The target was the DUF4183 domain-containing protein from Priestia: MATTSLLYVTSSDGEKLEYTDSDASPNSETNEILSPSEVSYINLFINGMIQPQSNYTVEKGKLVLNEPLEETTPIVLQFIIIN

The starting antibody Fv, with heavy (HC) and light (LC) chains each numbered sequentially, was: VH: QVQLVQSGAEVKKPGSSVKVSCKASGYTDDSYAMHWVRQAPGQGLEWIGYIVLLRDLTEYNQKFKDKATITADESTNTAYMELSSLRSEDTAVYYCARREGGHAYWGQGTLVTVSS VL: DIQMTQSPSTLSASVGDRVTITCSASSSVVAVHWYQQKPGKAPKLLIYTTDKLASGVPARFSGSGSGTEFTLTISSLQPDDFATYYCHQIHRNRYTFGQGTKVEVK

Predicted starting complex, target first:
Amino acid sequence: MATTSLLYVTSSDGEKLEYTDSDASPNSETNEILSPSEVSYINLFINGMIQPQSNYTVEKGKLVLNEPLEETTPIVLQFIIIN
Amino acid sequence: QVQLVQSGAEVKKPGSSVKVSCKASGYTDDSYAMHWVRQAPGQGLEWIGYIVLLRDLTEYNQKFKDKATITADESTNTAYMELSSLRSEDTAVYYCARREGGHAYWGQGTLVTVSS
Amino acid sequence: DIQMTQSPSTLSASVGDRVTITCSASSSVVAVHWYQQKPGKAPKLLIYTTDKLASGVPARFSGSGSGTEFTLTISSLQPDDFATYYCHQIHRNRYTFGQGTKVEVK
């Protein structure tokens, strides 16, 4: 059983709730935000802290937070694919 | 490219209310905060609050919590700010504004004059 | 809320001068943004996130700082730079502006 982990990395601008594929930093392993239906599961880390799924929504190409983050806060989406 | 166009100047009596509009042309990203800022004559900038349409999320400066009500109509790309119980010290230019990274967009300002 | 205090309140300068404006926060903040405003006009963004130059802003403007102390520098003042400058920050989703610094002709 093979496990693949892909990271989408960005940081908050202090103003917006929605992050898209175009917001991916150069340090990302993928610049595409995958749908929950394309992966086994998704983790969100804000400033290194894993977030409960009730704090955000993910769909193809979009991450939406419930409230704005302080500017420069690191944001990491981890996509886990188990084959 | 975003342009913010505000409603025209208002002259109001003390005790009345006023509703200022801010229409965004080309605005499609309702996940960004839209701020309201005022500037009394000869004074500095004072933040009133913001709205983020995507979550219908508002925040207010404590000073304005009982004075201002911020709303929006996504279908018309228009934000609104209503000021209640107007007093002479509410006379100011009121701006709507948003910032997307290194790009800032400000409305032209709406002068609200409160006098008898 | 965090108070932002600018100094000086007014600065007299000549074209070509190096101008420095400071902004002090009442407690530590992550970043500060700088705006320029001319009479009768809406503010214009100069510097965002402490040290990043906004789109279309001349390279003579720069920003620096961390914690509670931040600066805006104009390396060689031009006639277009006589204006009022504001710093501001967001802390816990709340905006705070400094009181402004007027840069005027000496």

All structures, and all calls on whether binding rose, fell or held, were computed rather than measured.

Step 1 was HC A33K/LC Y95H. Both old residues hydrogen-bonded to target Glu15, HC Ala33 backbone to backbone. Predicted affinity rose sharply, and this became the working design. HC Lys33 kept that bond, added one to the target's Gly14 backbone and packed against Glu15 and Pro68, while LC His95 only grazed Glu15. A long, positive side chain plausibly suited these acidic loops, though neither mutation was tested alone.

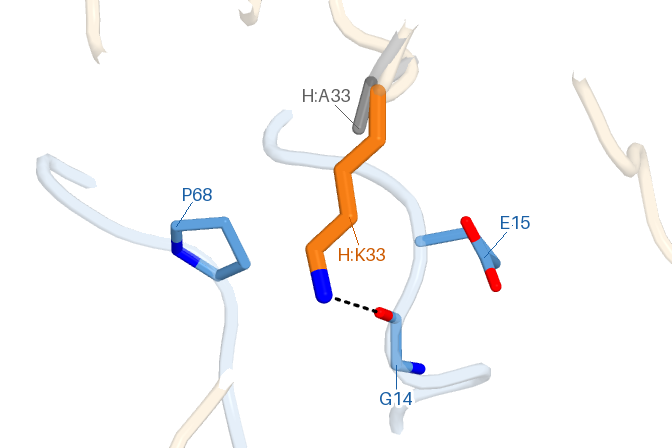
HC A33K beside target Gly14, Glu15 and Pro68, with the old side chain gray, the new one orange and target residues blue. Dashes in these pictures mark polar contacts in a single prediction; the discussion ignores those that don't recur across predictions.

Step 2 was LC I90V/R92F. LC Ile90 brushed target Gly14, Glu15, Glu70 and Glu71, and LC Arg92 made a backbone hydrogen bond to Glu70. The complex was predicted to form about as readily, so the working design stayed. LC Val90 just reached Glu71, and LC Phe92 replaced the bond with packing on Glu70, perhaps an even trade.

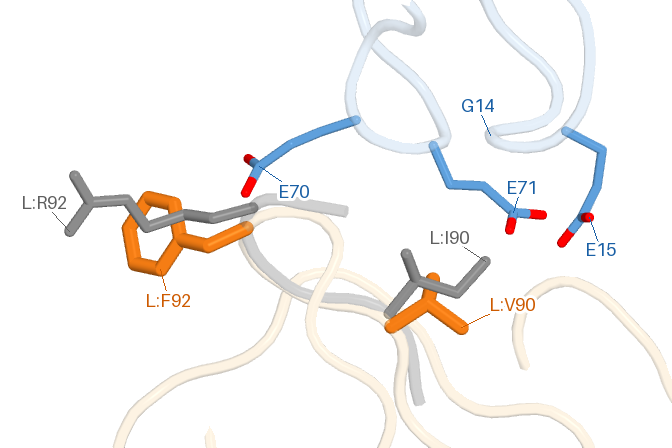
LC I90V/R92F with target Gly14, Glu15, Glu70 and Glu71.

Step 3, HC Y50M/LC H91T, replaced residues that lightly touched target Pro68 and Glu70, respectively. Modelled binding declined steeply. HC Met50 made no steady contact, and LC Thr91 still skimmed Glu70. Such small direct changes hardly explained the drop, although either ring may have supported neighboring loops.

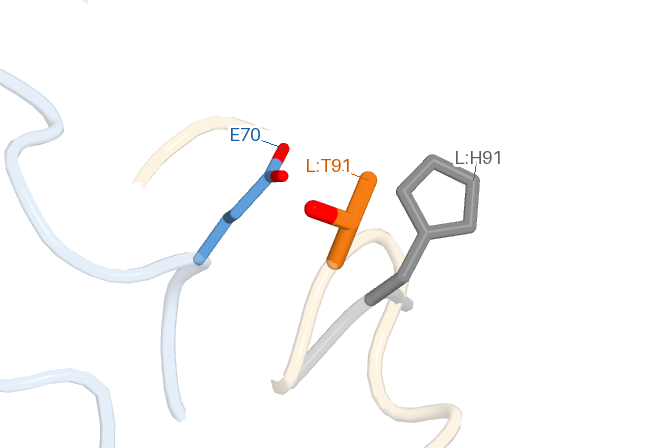
LC H91T near target Glu70.

Step 4 tried HC Y50I/LC H91N at those same lightly contacting positions. The binder was expected to bind far less tightly. No reliable pose emerged, leaving no new contacts to interpret.

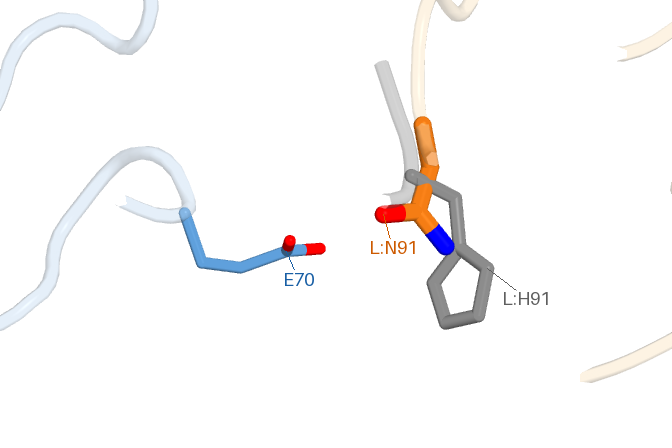
LC H91N near target Glu70, overlaid on the working design's pose.

Step 5 was HC L57G/R99F. HC Leu57 rested against target Glu67, while HC Arg99 packed and salt-bridged with Glu15 and hydrogen-bonded to the Asp13 backbone. The modelled interface came out much worse, with no dependable placement of the binder. Phenylalanine could supply neither the charge nor that hydrogen bond, and glycine may also have loosened its loop.

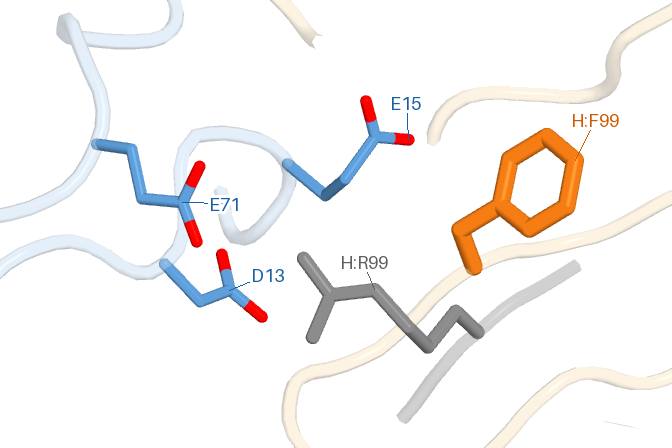
HC R99F with target Asp13, Glu15 and Glu71.

Step 6 was HC D29S/R99N. HC Asp29 sat near the like-charged target Glu18, and HC Arg99 held Asp13 and Glu15. The computed verdict was greatly reduced binding. HC Ser29 packed on Glu18 and HC Asn99 hydrogen-bonded to Glu15, but the Asp13 bond went, as did HC Ser31's pairing with target Leu17. Removing the repulsion apparently could not offset these losses, even with HC Lys33 now salt-bridging Glu15.

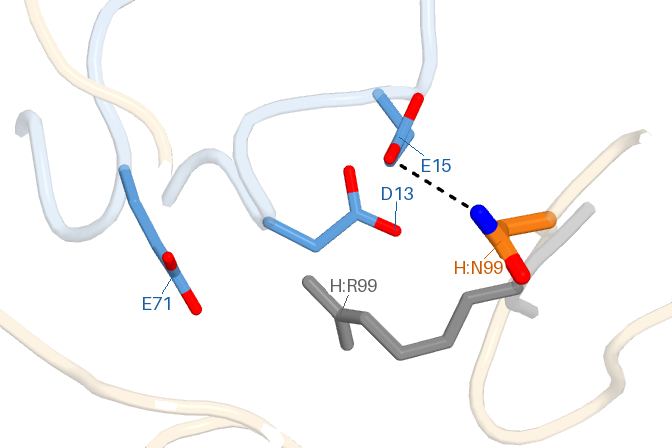
HC R99N with target Asp13, Glu15 and Glu71.

Step 7 was HC K33A/D56G. HC Lys33 engaged target Gly14, Glu15 and Pro68, whereas HC Asp56 had no steady contact. Predicted affinity fell a long way. HC Ala33 kept only the backbone bond to Glu15, and HC Gly56 stayed out of contact. That pointed to the lysine's value, although the glycine could have altered loop shape.

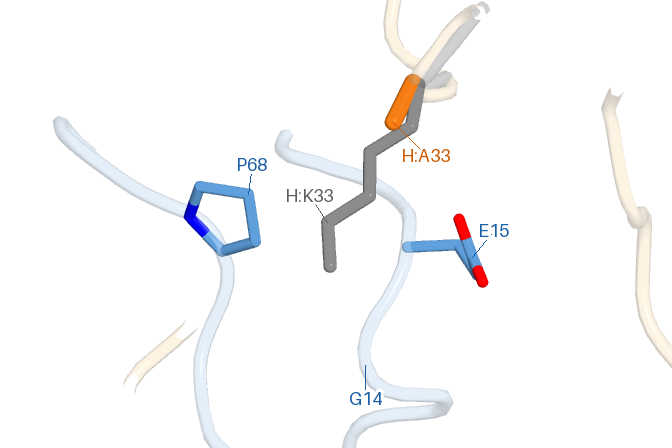
HC K33A with target Gly14, Glu15 and Pro68.

Step 8 was HC Y32M/L54G. HC Tyr32 lay against target Glu15 and Lys16, and HC Leu54 grazed Glu18 and Val64. The complex was predicted to form less readily. HC Met32 reached only Lys16, HC Gly54 lost touch, and HC Ser31 stopped packing on Leu17 and Glu18. Thinner packing along this stretch was the likely cost.

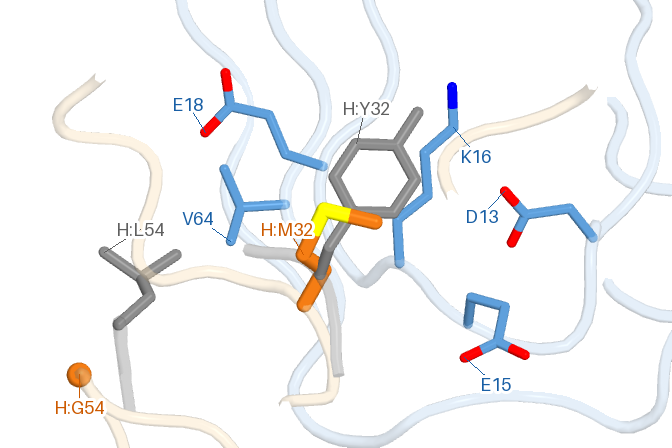
HC Y32M/L54G with target Asp13, Glu15, Lys16, Glu18 and Val64.

Step 9 was HC R55K/LC V30N. HC Arg55 packed on target Leu17 and Asn66 and hydrogen-bonded to the latter, while LC Val30 leaned on Glu71. Modelled binding improved, making this the working design. HC Lys55 kept the Leu17 packing and Asn66 bond. LC Asn30 kept its packing and added a bond to the Glu71 backbone, which valine's side chain could not offer and which may explain the gain.

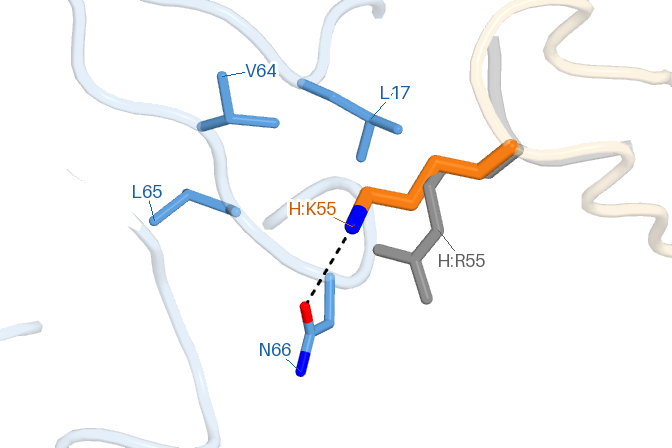
HC R55K with target Leu17, Val64, Leu65 and Asn66.

Step 10 was HC R99H/LC R92K. The HC arginine gripped target Asp13 and Glu15, and the LC arginine had its backbone bond to Glu70. The binder was expected to bind much less tightly. HC His99 merely packed on Glu15, and LC Lys92 hardly met Glu70. Like phenylalanine and asparagine, histidine probably lacked the reach and steady charge needed at HC 99.

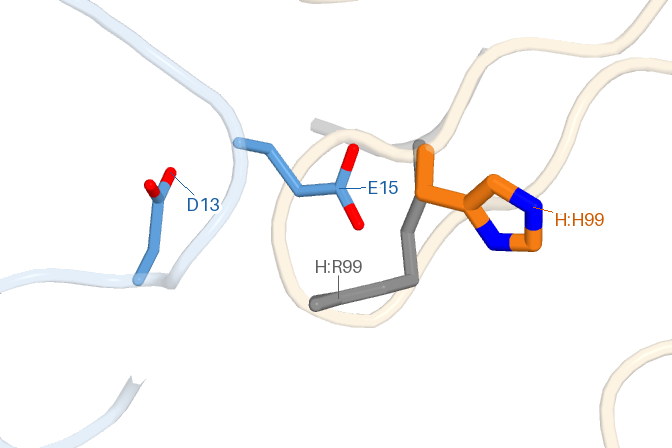
HC R99H with target Asp13 and Glu15.

Step 11 was HC K33R/LC N93Y. HC Lys33 spanned target Gly14, Glu15 and Pro68, and LC Asn93 packed on Pro68 and hydrogen-bonded to its backbone. The predicted interface was far poorer. HC Arg33 reproduced the lysine's contacts, but LC Tyr93 left Pro68 to bond with Glu67. That made the tyrosine the likelier culprit, without clearing the bulkier arginine.

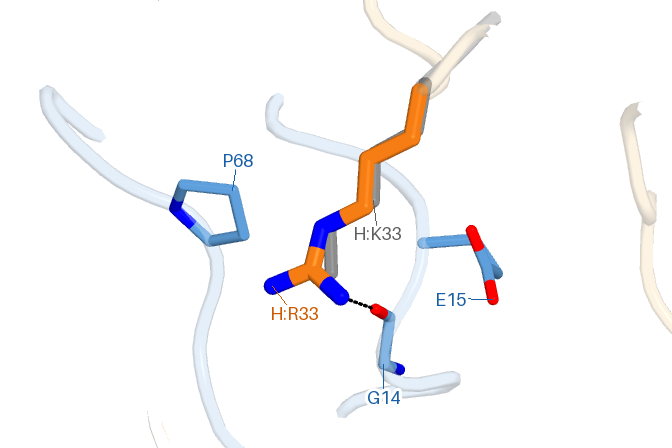
HC K33R with target Gly14, Glu15 and Pro68.

Step 12 was HC S31R/V52F. HC Ser31 paired backbones with target Leu17 and packed on Leu17 and Glu18, while HC Val52 also packed on Leu17. The prediction was markedly weaker binding. Yet HC Arg31 kept the pairing and salt-bridged Glu18, losing only the Leu17 packing, and HC Phe52 touched Glu15, Lys16, Leu17 and Pro68. The contacts did not explain this result, though crowding was possible.

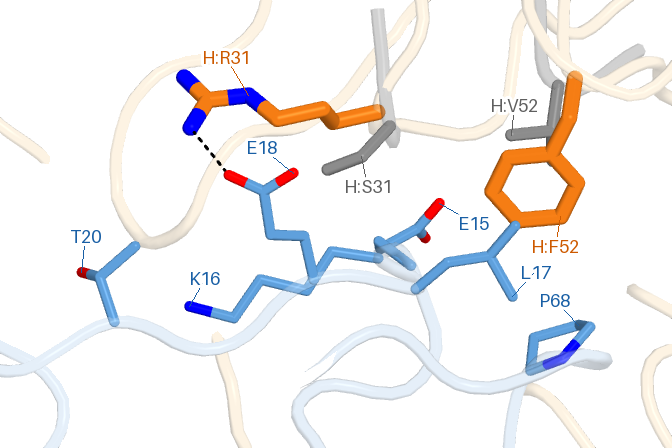
HC S31R/V52F with target Glu15, Lys16, Leu17, Glu18, Thr20 and Pro68.

Step 13 was HC Y50I/LC I90T. HC Tyr50 skimmed target Pro68, and LC Ile90 by now packed on Gly14. Computed affinity dropped heavily. HC Ile50 had no stable contact, LC Thr90 only brushed Glu70, and HC Ser31 lost its pairing with Leu17. Every variant lacking HC Tyr50 had fared badly, suggesting a structural role, though each carried another mutation.

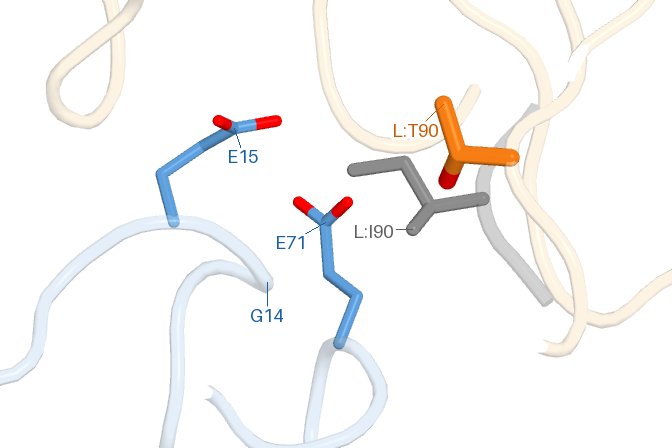
LC I90T with target Gly14, Glu15 and Glu71.

Step 14 was HC V52I/LC R92N. HC Val52 touched target Leu17, and LC Arg92 had the backbone bond to Glu70. The complex was predicted to form more readily, and the pair entered the working design. HC Ile52 bridged Leu17 and Pro68, LC Asn92 kept the bond, and HC Ser31 regained one to the Glu18 backbone. An extra methylene probably filled this hydrophobic patch where a phenyl ring may have been too much.

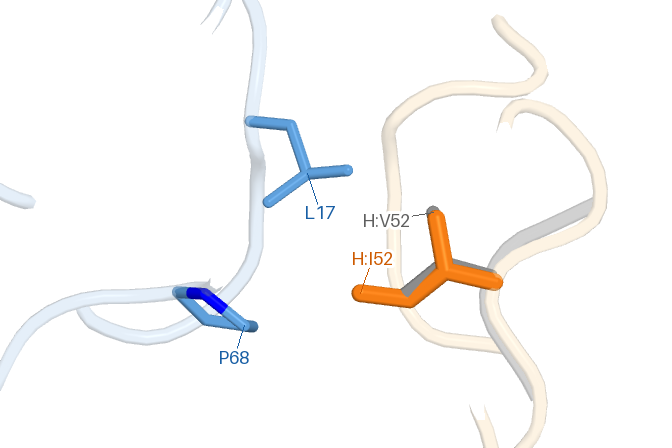
HC V52I with target Leu17 and Pro68.

Step 15 was HC K33T/L57Y. HC Lys33 held target Gly14, Glu15 and Pro68, while HC Leu57 lightly met Leu17 and Asn66 through Pro68. Modelled binding declined severely. HC Thr33 only hydrogen-bonded to Glu15, HC Tyr57 found no lasting contact, and HC Ser31 came away from Leu17. Threonine, like alanine, seemed too short to replace lysine.

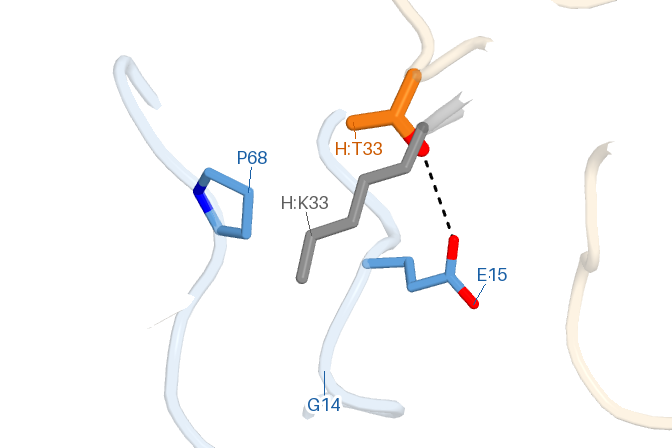
HC K33T with target Gly14, Glu15 and Pro68.

Step 16 was HC S31W/K33F. HC Ser31 bonded to the backbones of target Leu17 and Glu18, and HC Lys33 to those of Gly14 and Glu15. The binder was expected to bind far more weakly, and no trustworthy pose was found. Large rings plausibly obstructed this close backbone approach.

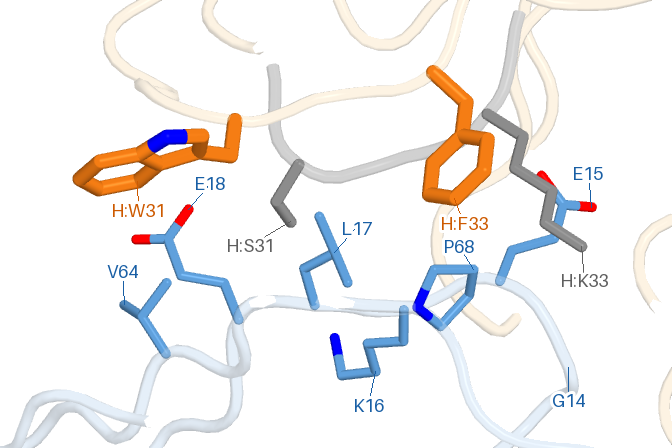
HC S31W/K33F with target Gly14, Glu15, Lys16, Leu17, Glu18, Val64 and Pro68.

The best design came from step 14 and carried HC A33K/V52I/R55K and LC V30N/R92N/Y95H. Its interface was confidently modelled, with predicted binding far better than at the start: VH: QVQLVQSGAEVKKPGSSVKVSCKASGYTDDSYKMHWVRQAPGQGLEWIGYIILLKDLTEYNQKFKDKATITADESTNTAYMELSSLRSEDTAVYYCARREGGHAYWGQGTLVTVSS VL: DIQMTQSPSTLSASVGDRVTITCSASSSVNAVHWYQQKPGKAPKLLIYTTDKLASGVPARFSGSGSGTEFTLTISSLQPDDFATYYCHQIHNNRHTFGQGTKVEVK

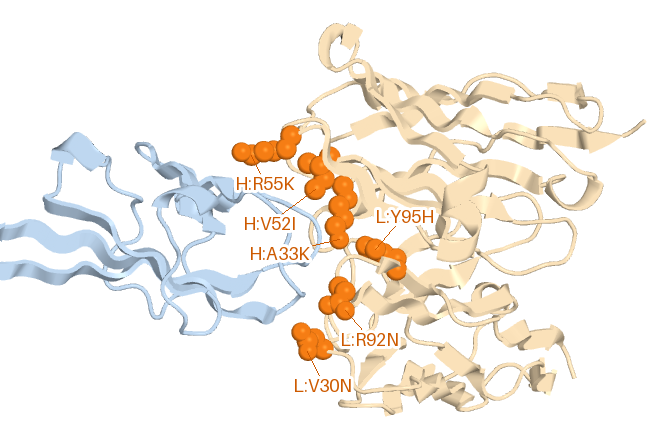
The final complex, with the target pale blue, the binder pale orange and side chains that differ from the start as orange spheres.

Although mutations always came in pairs, the predictions favored a consistent grip on two acidic target stretches. Along Asp13 to Glu18, they favored long, positive side chains in HC Lys33 and Arg99, a small HC Ser31 pairing with the backbone, HC Tyr32 for packing and HC His35 bonding to Glu15. Target Leu17 and Pro68 suited a medium aliphatic residue, HC Ile52. Along Asn66 to Glu71, they favored hydrogen bonding from HC Lys55, LC His33 and compact asparagines at LC 30, 92 and 93.

They disfavored shorter or aromatic replacements at HC 33 and 99, bulk at HC 31, aromatics at HC 52 or LC 93, and replacing lightly contacting residues such as HC Tyr50 and LC His91. Added contacts, even a new salt bridge, did not by themselves improve predicted binding.